Scientist: The starting design is this minibinder: MTAFRLLFFDWDEFFDIEDDDDDDDDDDDEILREALNELREMGPLLQKLFKSATSSSSLARALALFKSFITFVADVKRFAESIKERRRR
Its target is a DUF892 family protein from Verrucomicrobiaceae: MAKELETAYFRKLRTIYSSELQMVGFLADLAEQTADFKFGSSMHGVLRLCSERLEALEKIAVDHEFSPEGDDGEAMERLVTEGRHELRHCARGRSRDVVIADICISLHRFLLPNYRLARNLAERLELSEDASRLEELMDLLEERFPQVSDHPVRRTVFAPAALAV

In silico complex, binder last:
């Protein structure tokens, strides 16, 4: 039981890590394509936060002496592919910035339940320090999204993920 | 990391915005200040990522962020210059 839970926990952390790597690479490309300077600046803040979450995941993996790499992250790969396809139909400009923001929201909405599952597994394993770290990453995802939603459309980057848990 | 050090070394020249507190052109100043704060946070992060890059995935992450950082520096500089140009009139 505990070994099966631990294996599931490490596997979920690897899936999240692959997803964040794909997301940061994709969002870095998108940050170069923004038309509005303020929106572009907020996208770079999102990139920095993604990288900080990746560092936190790496630290957890080091503490447990396993590699965070190795998962293909197929779900995020499909989301990134769909996002690129949507952008091919958008002319450069503020309307494209709206599509970029919507894509960014979708990717973050994918991440949050994945972090929640990892946090729940950590709790079942009585890894209270891990669970606390993962809660902090979930909070960071929720708190930093409004900077991206400062786009002229005024959409929030997050749905209230705490209500969905 | 010659390009990285050059960008980091030139911070004072690129971000000469600490002039007067009485300037009420505040939307542009606040936007620029927030962007400059983000650049200040990104520089050390990139240095750390390249120093610790030991796998192909960690290197790819560092390169993607570095490319984005270069573009962002250019955009911030252009925005800051446009503010200075408007104020000389």
């Amino acid at each position: 039981m505990a070994k099966e839970l631990e294996t599931a926990y490490f596997r979920k952390l690897r899936t999240i890590y692959s997803s964040e790597l794909q997301m940061v690479g994709f969002l870095a490309d998108l940050a170069e394509q923004t038309a509005d300077f303020k929106f572009g600046s907020s996208m770079h803040g999102v990139l920095r936060l993604c990288s900080e979450r990746l560092e936190a995941l790496e630290k957890i993996a080091v503490d447990h002496e396993f590699s965070p790499e190795g998962d293909d992250g197929e779900a995020m790969e499909r989301l990134v592919t769909e996002g690129r396809h949507e952008l091919r139909h958008c002319a450069r400009g503020r309307s494209r910035d709206v599509v970029i923001a919507d894509i960014c929201i979708s990717l973050h909405r994918f991440l949050l339940p994945n972090y929640r599952l990892a946090r729940n597994l950590a709790e079942r394993l009585e890894l209270s320090e891990d669970a606390s770290r993962l809660e902090e990453l979930m909070d960071l995802l929720e708190e930093r999204f409004p900077q991206v939603s400062d786009h002229p459309v005024r959409r929030t980057v997050f749905a209230p993920a705490a209500l969905a848990v | 990391m010659t390009a990285f050090r050059l960008l980091f070394f030139d911070w004072d020249e690129f971000f000469d915005i600490e002039d007067d507190d009485d300037d009420d052109d505040d939307d542009d100043d606040e936007i620029l200040r927030e962007a400059l704060n983000e650049l200040r946070e990104m520089g050390p992060l990139l240095q750390k990522l390249f120093k610790s890059a030991t796998s192909s995935s960690s290197l790819a992450r560092a390169l993607a962020l570095f490319k984005s950082f270069i573009t962002f520096v250019a955009d911030v500089k252009r925005f800051a210059e446009s503010i200075k140009e408007r104020r000389r009139r």
How does the design sit?

Colleague: Its third and fourth helices lie against a mostly helical surface. Binder Ile31, Ala35, Asp75, Val76 and Phe79 gather around target Phe37, while binder Glu38, Lys48, Arg61 and Lys67 form salt bridges with target Arg48, Glu55, Glu58 and Glu32, respectively. All structures and binding effects here are computed, and only experiments could confirm them.

Scientist: What happens with K67R and S68I together?

Colleague: Predicted binding is about the same, so the starting design remains the current lead. Binder Arg67 keeps lysine's salt bridge to target Glu32. Ile68 trades serine's hydrogen bond to target His44 for contact with Glu32 and Leu47, still touching Ala28, while binder Thr71 leaves Glu32. Gains and losses may cancel.

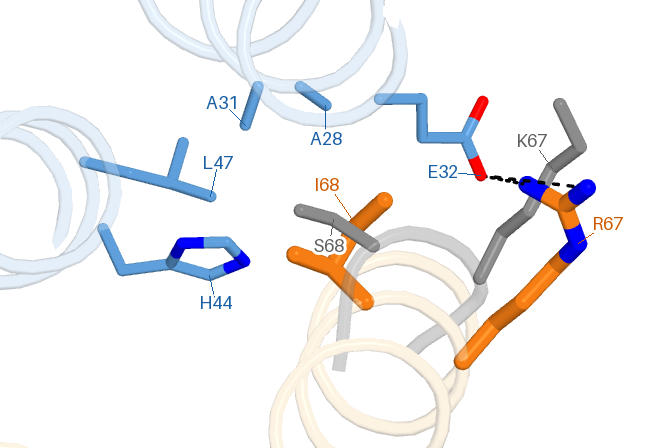
K67R and S68I near target Ala28, Glu32, His44 and Leu47, with old side chains gray, new ones orange and target residues blue. Dashes in these pictures mark polar contacts in a single prediction; the discussion ignores those that don't recur across predictions.

Scientist: And S68M?

Colleague: That is expected to be a much weaker binder. Methionine touches target Ala28, His44 and Leu47, but the hydrogen bond goes, and binder Leu65 loses Leu47 as the pose shifts. Isoleucine also lacked that bond, so methionine's length may be the difficulty.

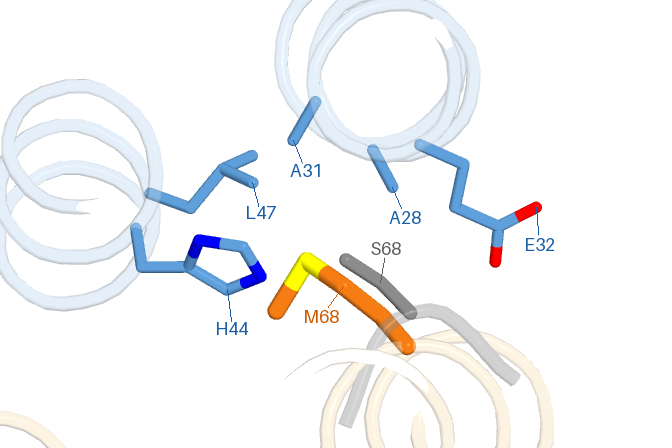
S68M among target Ala28, His44 and Leu47.

Scientist: How about L65R with F79M?

Colleague: Much weaker binding is predicted. Binder Leu65 lay against target Leu47, and Phe79 against Phe37; now the binder cannot be placed reliably. Adding charge at one hydrophobic contact and removing a ring at another could each hurt, but this step cannot separate them.

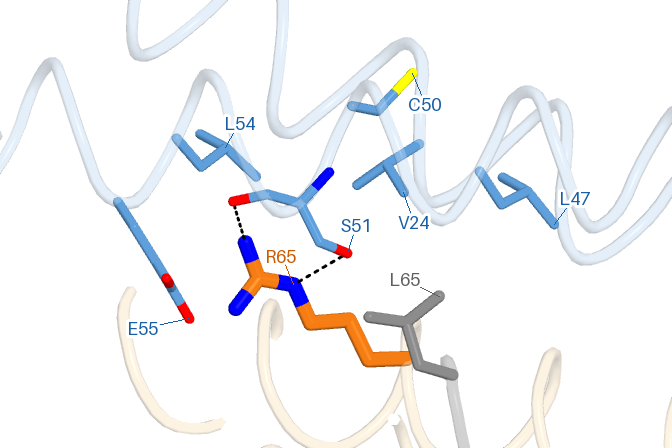
L65R near target Leu47, Ser51 and Leu54.

Scientist: What do A35E and T71K do?

Colleague: The pair is expected to make a much weaker binder. Binder Glu35 gives up alanine's contact with target Phe37, touching Lys38 and hydrogen-bonding to Ser41 instead. Lys71 forms a salt bridge with target Glu32, which threonine simply touched. These bonds belong to a different pose, so they don't add to the original interface.

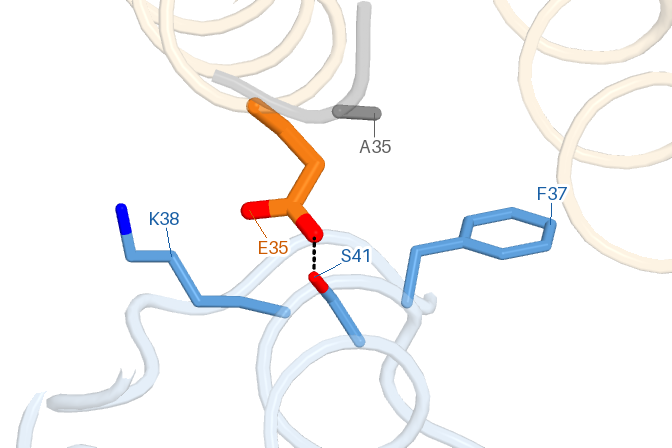
A35E near target Phe37, Lys38 and Ser41, with the old binder overlaid on the new pose.

Scientist: What about F79Y?

Colleague: We should expect a weaker binder. Tyrosine still meets target Phe37, but the pose shifts and binder Ser55 loses its hydrogen bond to target Glu69. The cost may come from that distant loss.

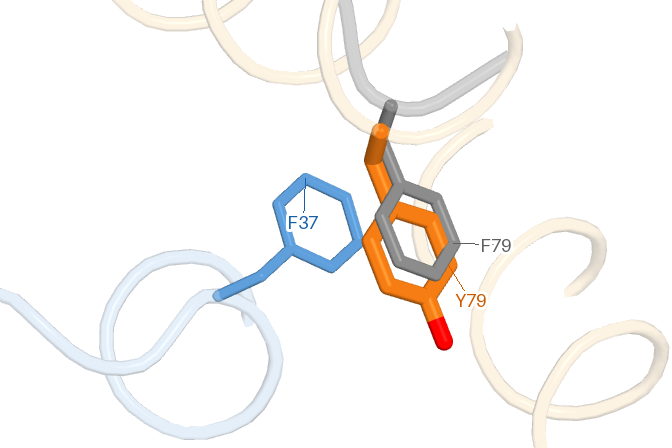
F79Y beside target Phe37.

Scientist: And L45Y, in the third helix?

Colleague: Predicted binding weakens. Tyrosine retains leucine's contacts with target Arg48 and Ser51 and hydrogen-bonds to Ser51 and the Glu52 backbone. Binder Ser57 gains a hydrogen bond to target Tyr17, but binder Lys48 no longer rests against target Glu55. Accommodating the ring may cost more than the new bonds return.

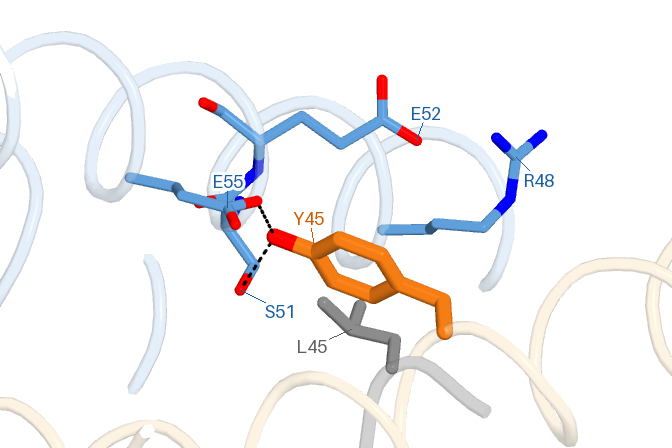
L45Y near target Arg48, Ser51, Glu52 and Glu55.

Scientist: How does A35M fare?

Colleague: It is expected to bind much more weakly. Methionine touches target Phe37 as alanine did, but the pose shifts and binder Val76 loses that ring. I infer there is little spare room here.

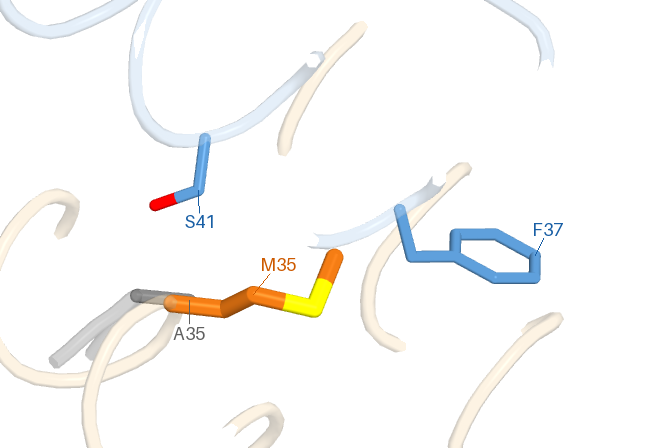
A35M beside target Phe37 and Ser41.

Scientist: What does E41L do?

Colleague: This is expected to be a stronger binder, and it becomes the current lead. Binder Glu41 touched target Arg48 without forming a salt bridge, and leucine keeps that contact in a shifted pose. A nonpolar side chain may better suit the hydrocarbon stretch of arginine.

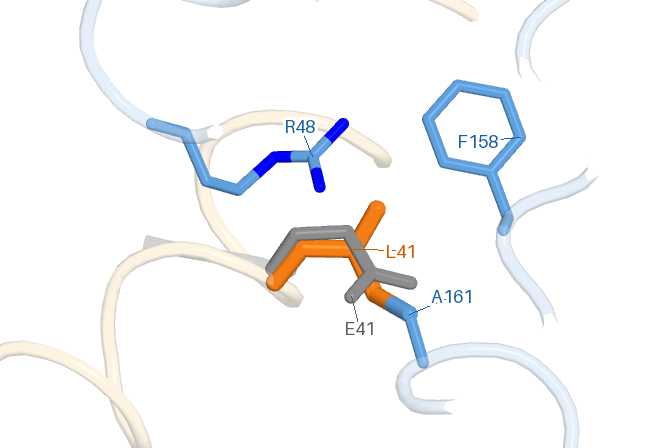
E41L near target Arg48, Phe158 and Ala161, with the old binder overlaid on the new pose.

Scientist: With Leu41 carried forward, what about L45E?

Colleague: A much weaker binder is predicted. In the current lead, binder Leu45 touches target Arg48 and Glu52. Glutamate still reaches Arg48, but in a different pose, with its negative charge close to Glu52. Repulsion is a plausible cause.

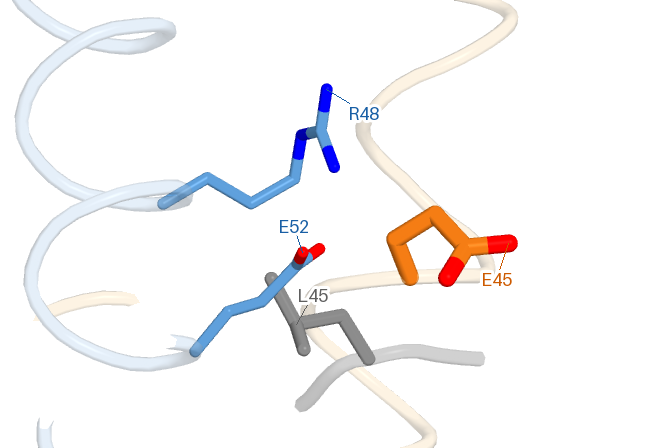
L45E near target Arg48 and Glu52, with the old binder overlaid on the new pose.

Scientist: And K67Y?

Colleague: Expected binding is essentially unchanged, so Lys67 stays. The binder's salt bridge to target Glu32 disappears and tyrosine only grazes that residue, suggesting the bridge contributes little.

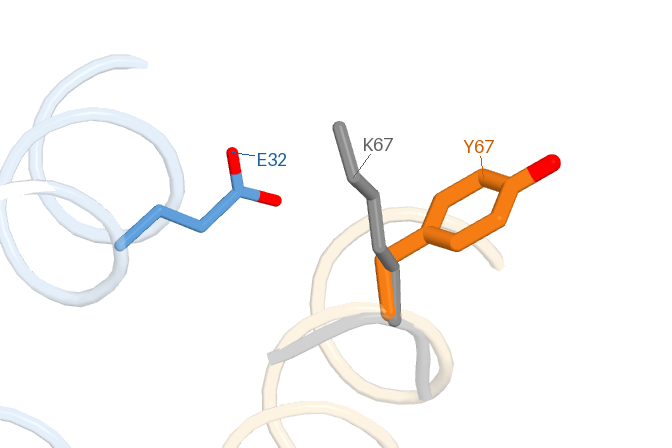
K67Y beside target Glu32.

Scientist: How does F79Y behave in the current lead?

Colleague: Here it is expected to be neither a stronger nor a weaker binder, and it isn't kept. Either ring rests against target Phe37. The earlier penalty came without binder Leu41, so a substitution's effect can apparently depend on its background.

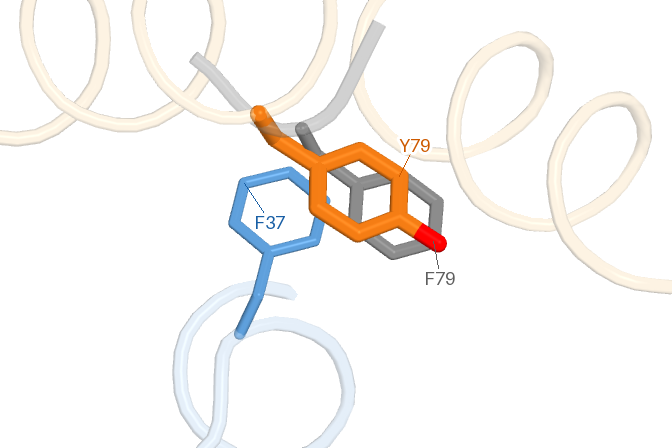
F79Y beside target Phe37 in the Leu41 design.

Scientist: And F79L?

Colleague: Leucine is expected to give a much weaker binder. It still touches target Phe37, in a shifted pose, so the contacts alone don't explain this. An aromatic ring may cover Phe37 more fully.

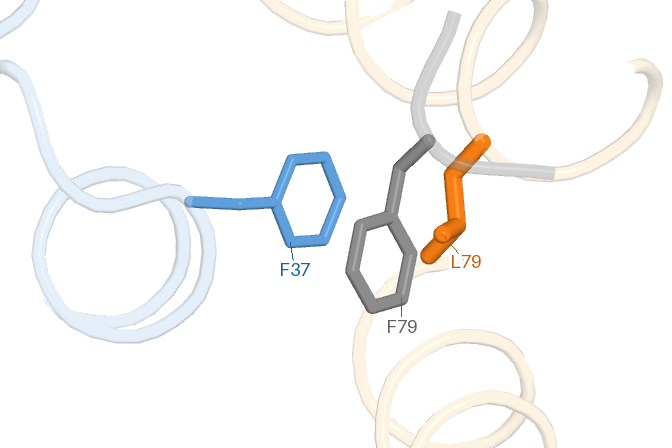
F79L beside target Phe37.

Scientist: What comes of A35V?

Colleague: Predicted binding is much weaker. Binder Ala35 sat against target Phe37, whereas valine yields no trustworthy placement. Together with methionine's result, that suggests even modest extra bulk is unwelcome.

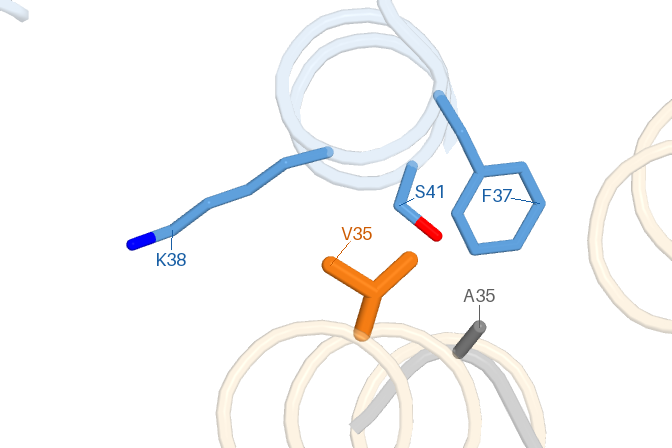
A35V near target Phe37, Lys38 and Ser41, with the variant overlaid on the earlier pose.

Scientist: How about L65F?

Colleague: It should bind about as well, so Leu65 stays. Phenylalanine keeps the contact with target Leu47 and adds Arg48 and Ser51. The site seems to accept a larger hydrophobic group without rewarding it.

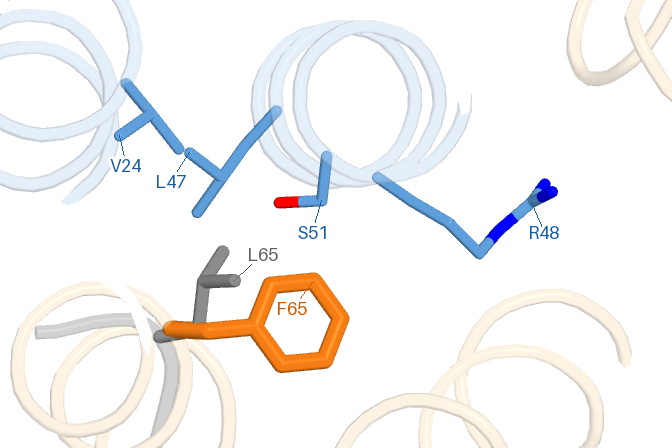
L65F near target Leu47, Arg48 and Ser51.

Scientist: What does S68D give?

Colleague: The expectation is a much weaker binder. Serine's hydrogen bond to target His44 is lost. In a different pose, aspartate hydrogen-bonds to target Asn120 and forms a salt bridge with Arg124. Perhaps the original site, beside hydrophobic target Leu47, accommodates charge poorly.

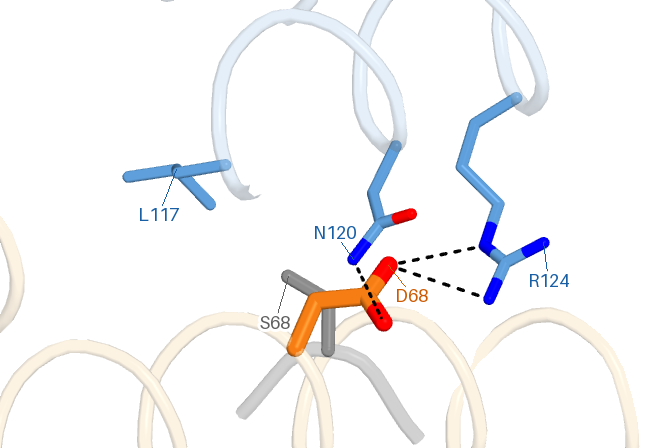
S68D near target Leu117, Asn120 and Arg124, with the old binder overlaid on the new pose.

Scientist: And V76T?

Colleague: Stronger binding is predicted, and Thr76 joins Leu41 in the current lead. Threonine resembles valine with a hydroxyl replacing a methyl, and both touch target Phe37. The pose shifts, but the contacts offer no clear explanation.

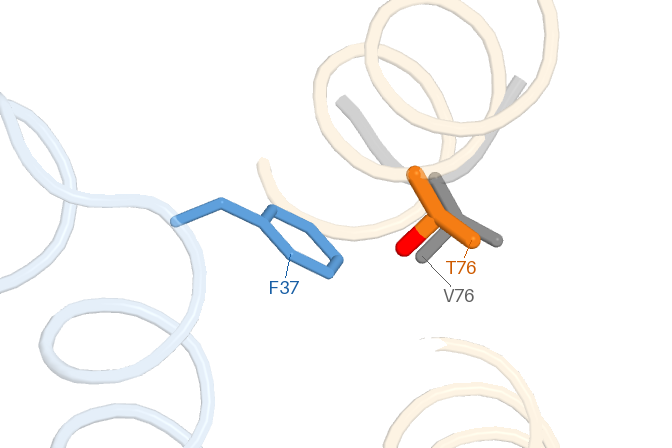
V76T beside target Phe37.

Scientist: What about M42L with L49A?

Colleague: The result is expected to be a stronger binder, and both are carried forward. Binder Leu42 touches target Arg48 as methionine did. Leu49 only brushed target Ser51, and alanine makes no lasting contact. Meanwhile, binder Glu38 gains a salt bridge to target Arg144, Leu45 gains contact with Arg48, and Leu65 with Ser51. The helices may settle more snugly, though neither substitution can be credited alone.

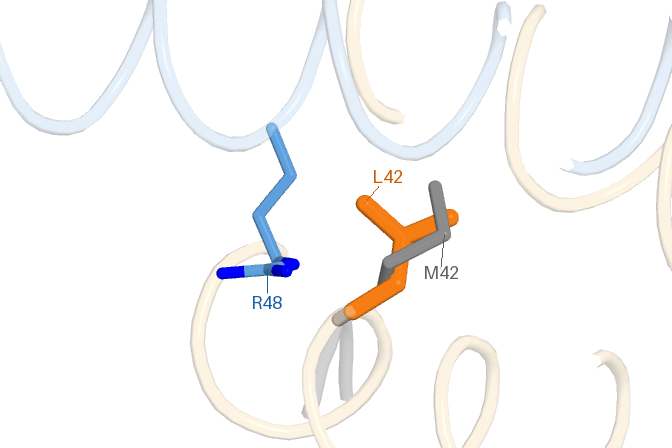
M42L beside target Arg48.

Scientist: Which design is best overall?

Colleague: The one carrying E41L, M42L, L49A and V76T, which has a confidently modelled interface and is expected to be a much stronger binder than the start: MTAFRLLFFDWDEFFDIEDDDDDDDDDDDEILREALNELRLLGPLLQKAFKSATSSSSLARALALFKSFITFVADTKRFAESIKERRRR

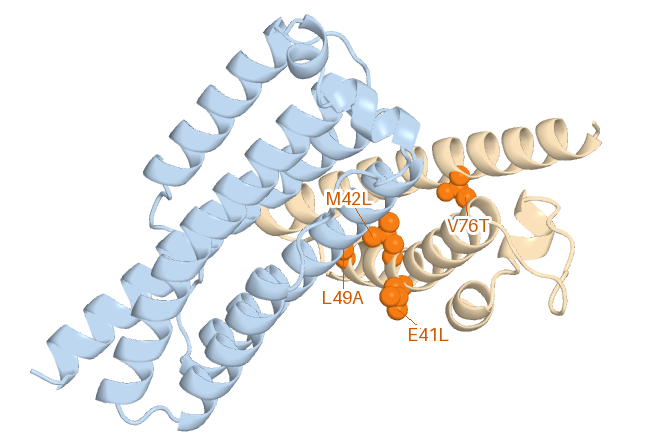
The final complex, with the target pale blue, the binder pale orange and substituted side chains as orange spheres.

Scientist: So what does this target want from a binder?

Colleague: Around target Phe37, the predictions favor small Ala35 on the binder, an aromatic ring at 79 and threonine over valine at 76, supported by Ile31 and Phe72. Along target Arg48, they favor binder leucines at 41 and 45, with Leu42 supported only alongside Ala49. Near target Leu47, binder position 65 takes leucine or phenylalanine, and Ser68 hydrogen-bonds to target His44.

Binder Glu38, Lys48 and Arg61 supply salt bridges throughout to the target's charged surface, though their importance is untested; the bridge from Lys67 looks dispensable. The predictions disfavor bulk at binder position 35, glutamate or tyrosine at 45, methionine or aspartate at 68, and leucine at 79. They also caution against chasing new polar bonds that come with a rearranged pose.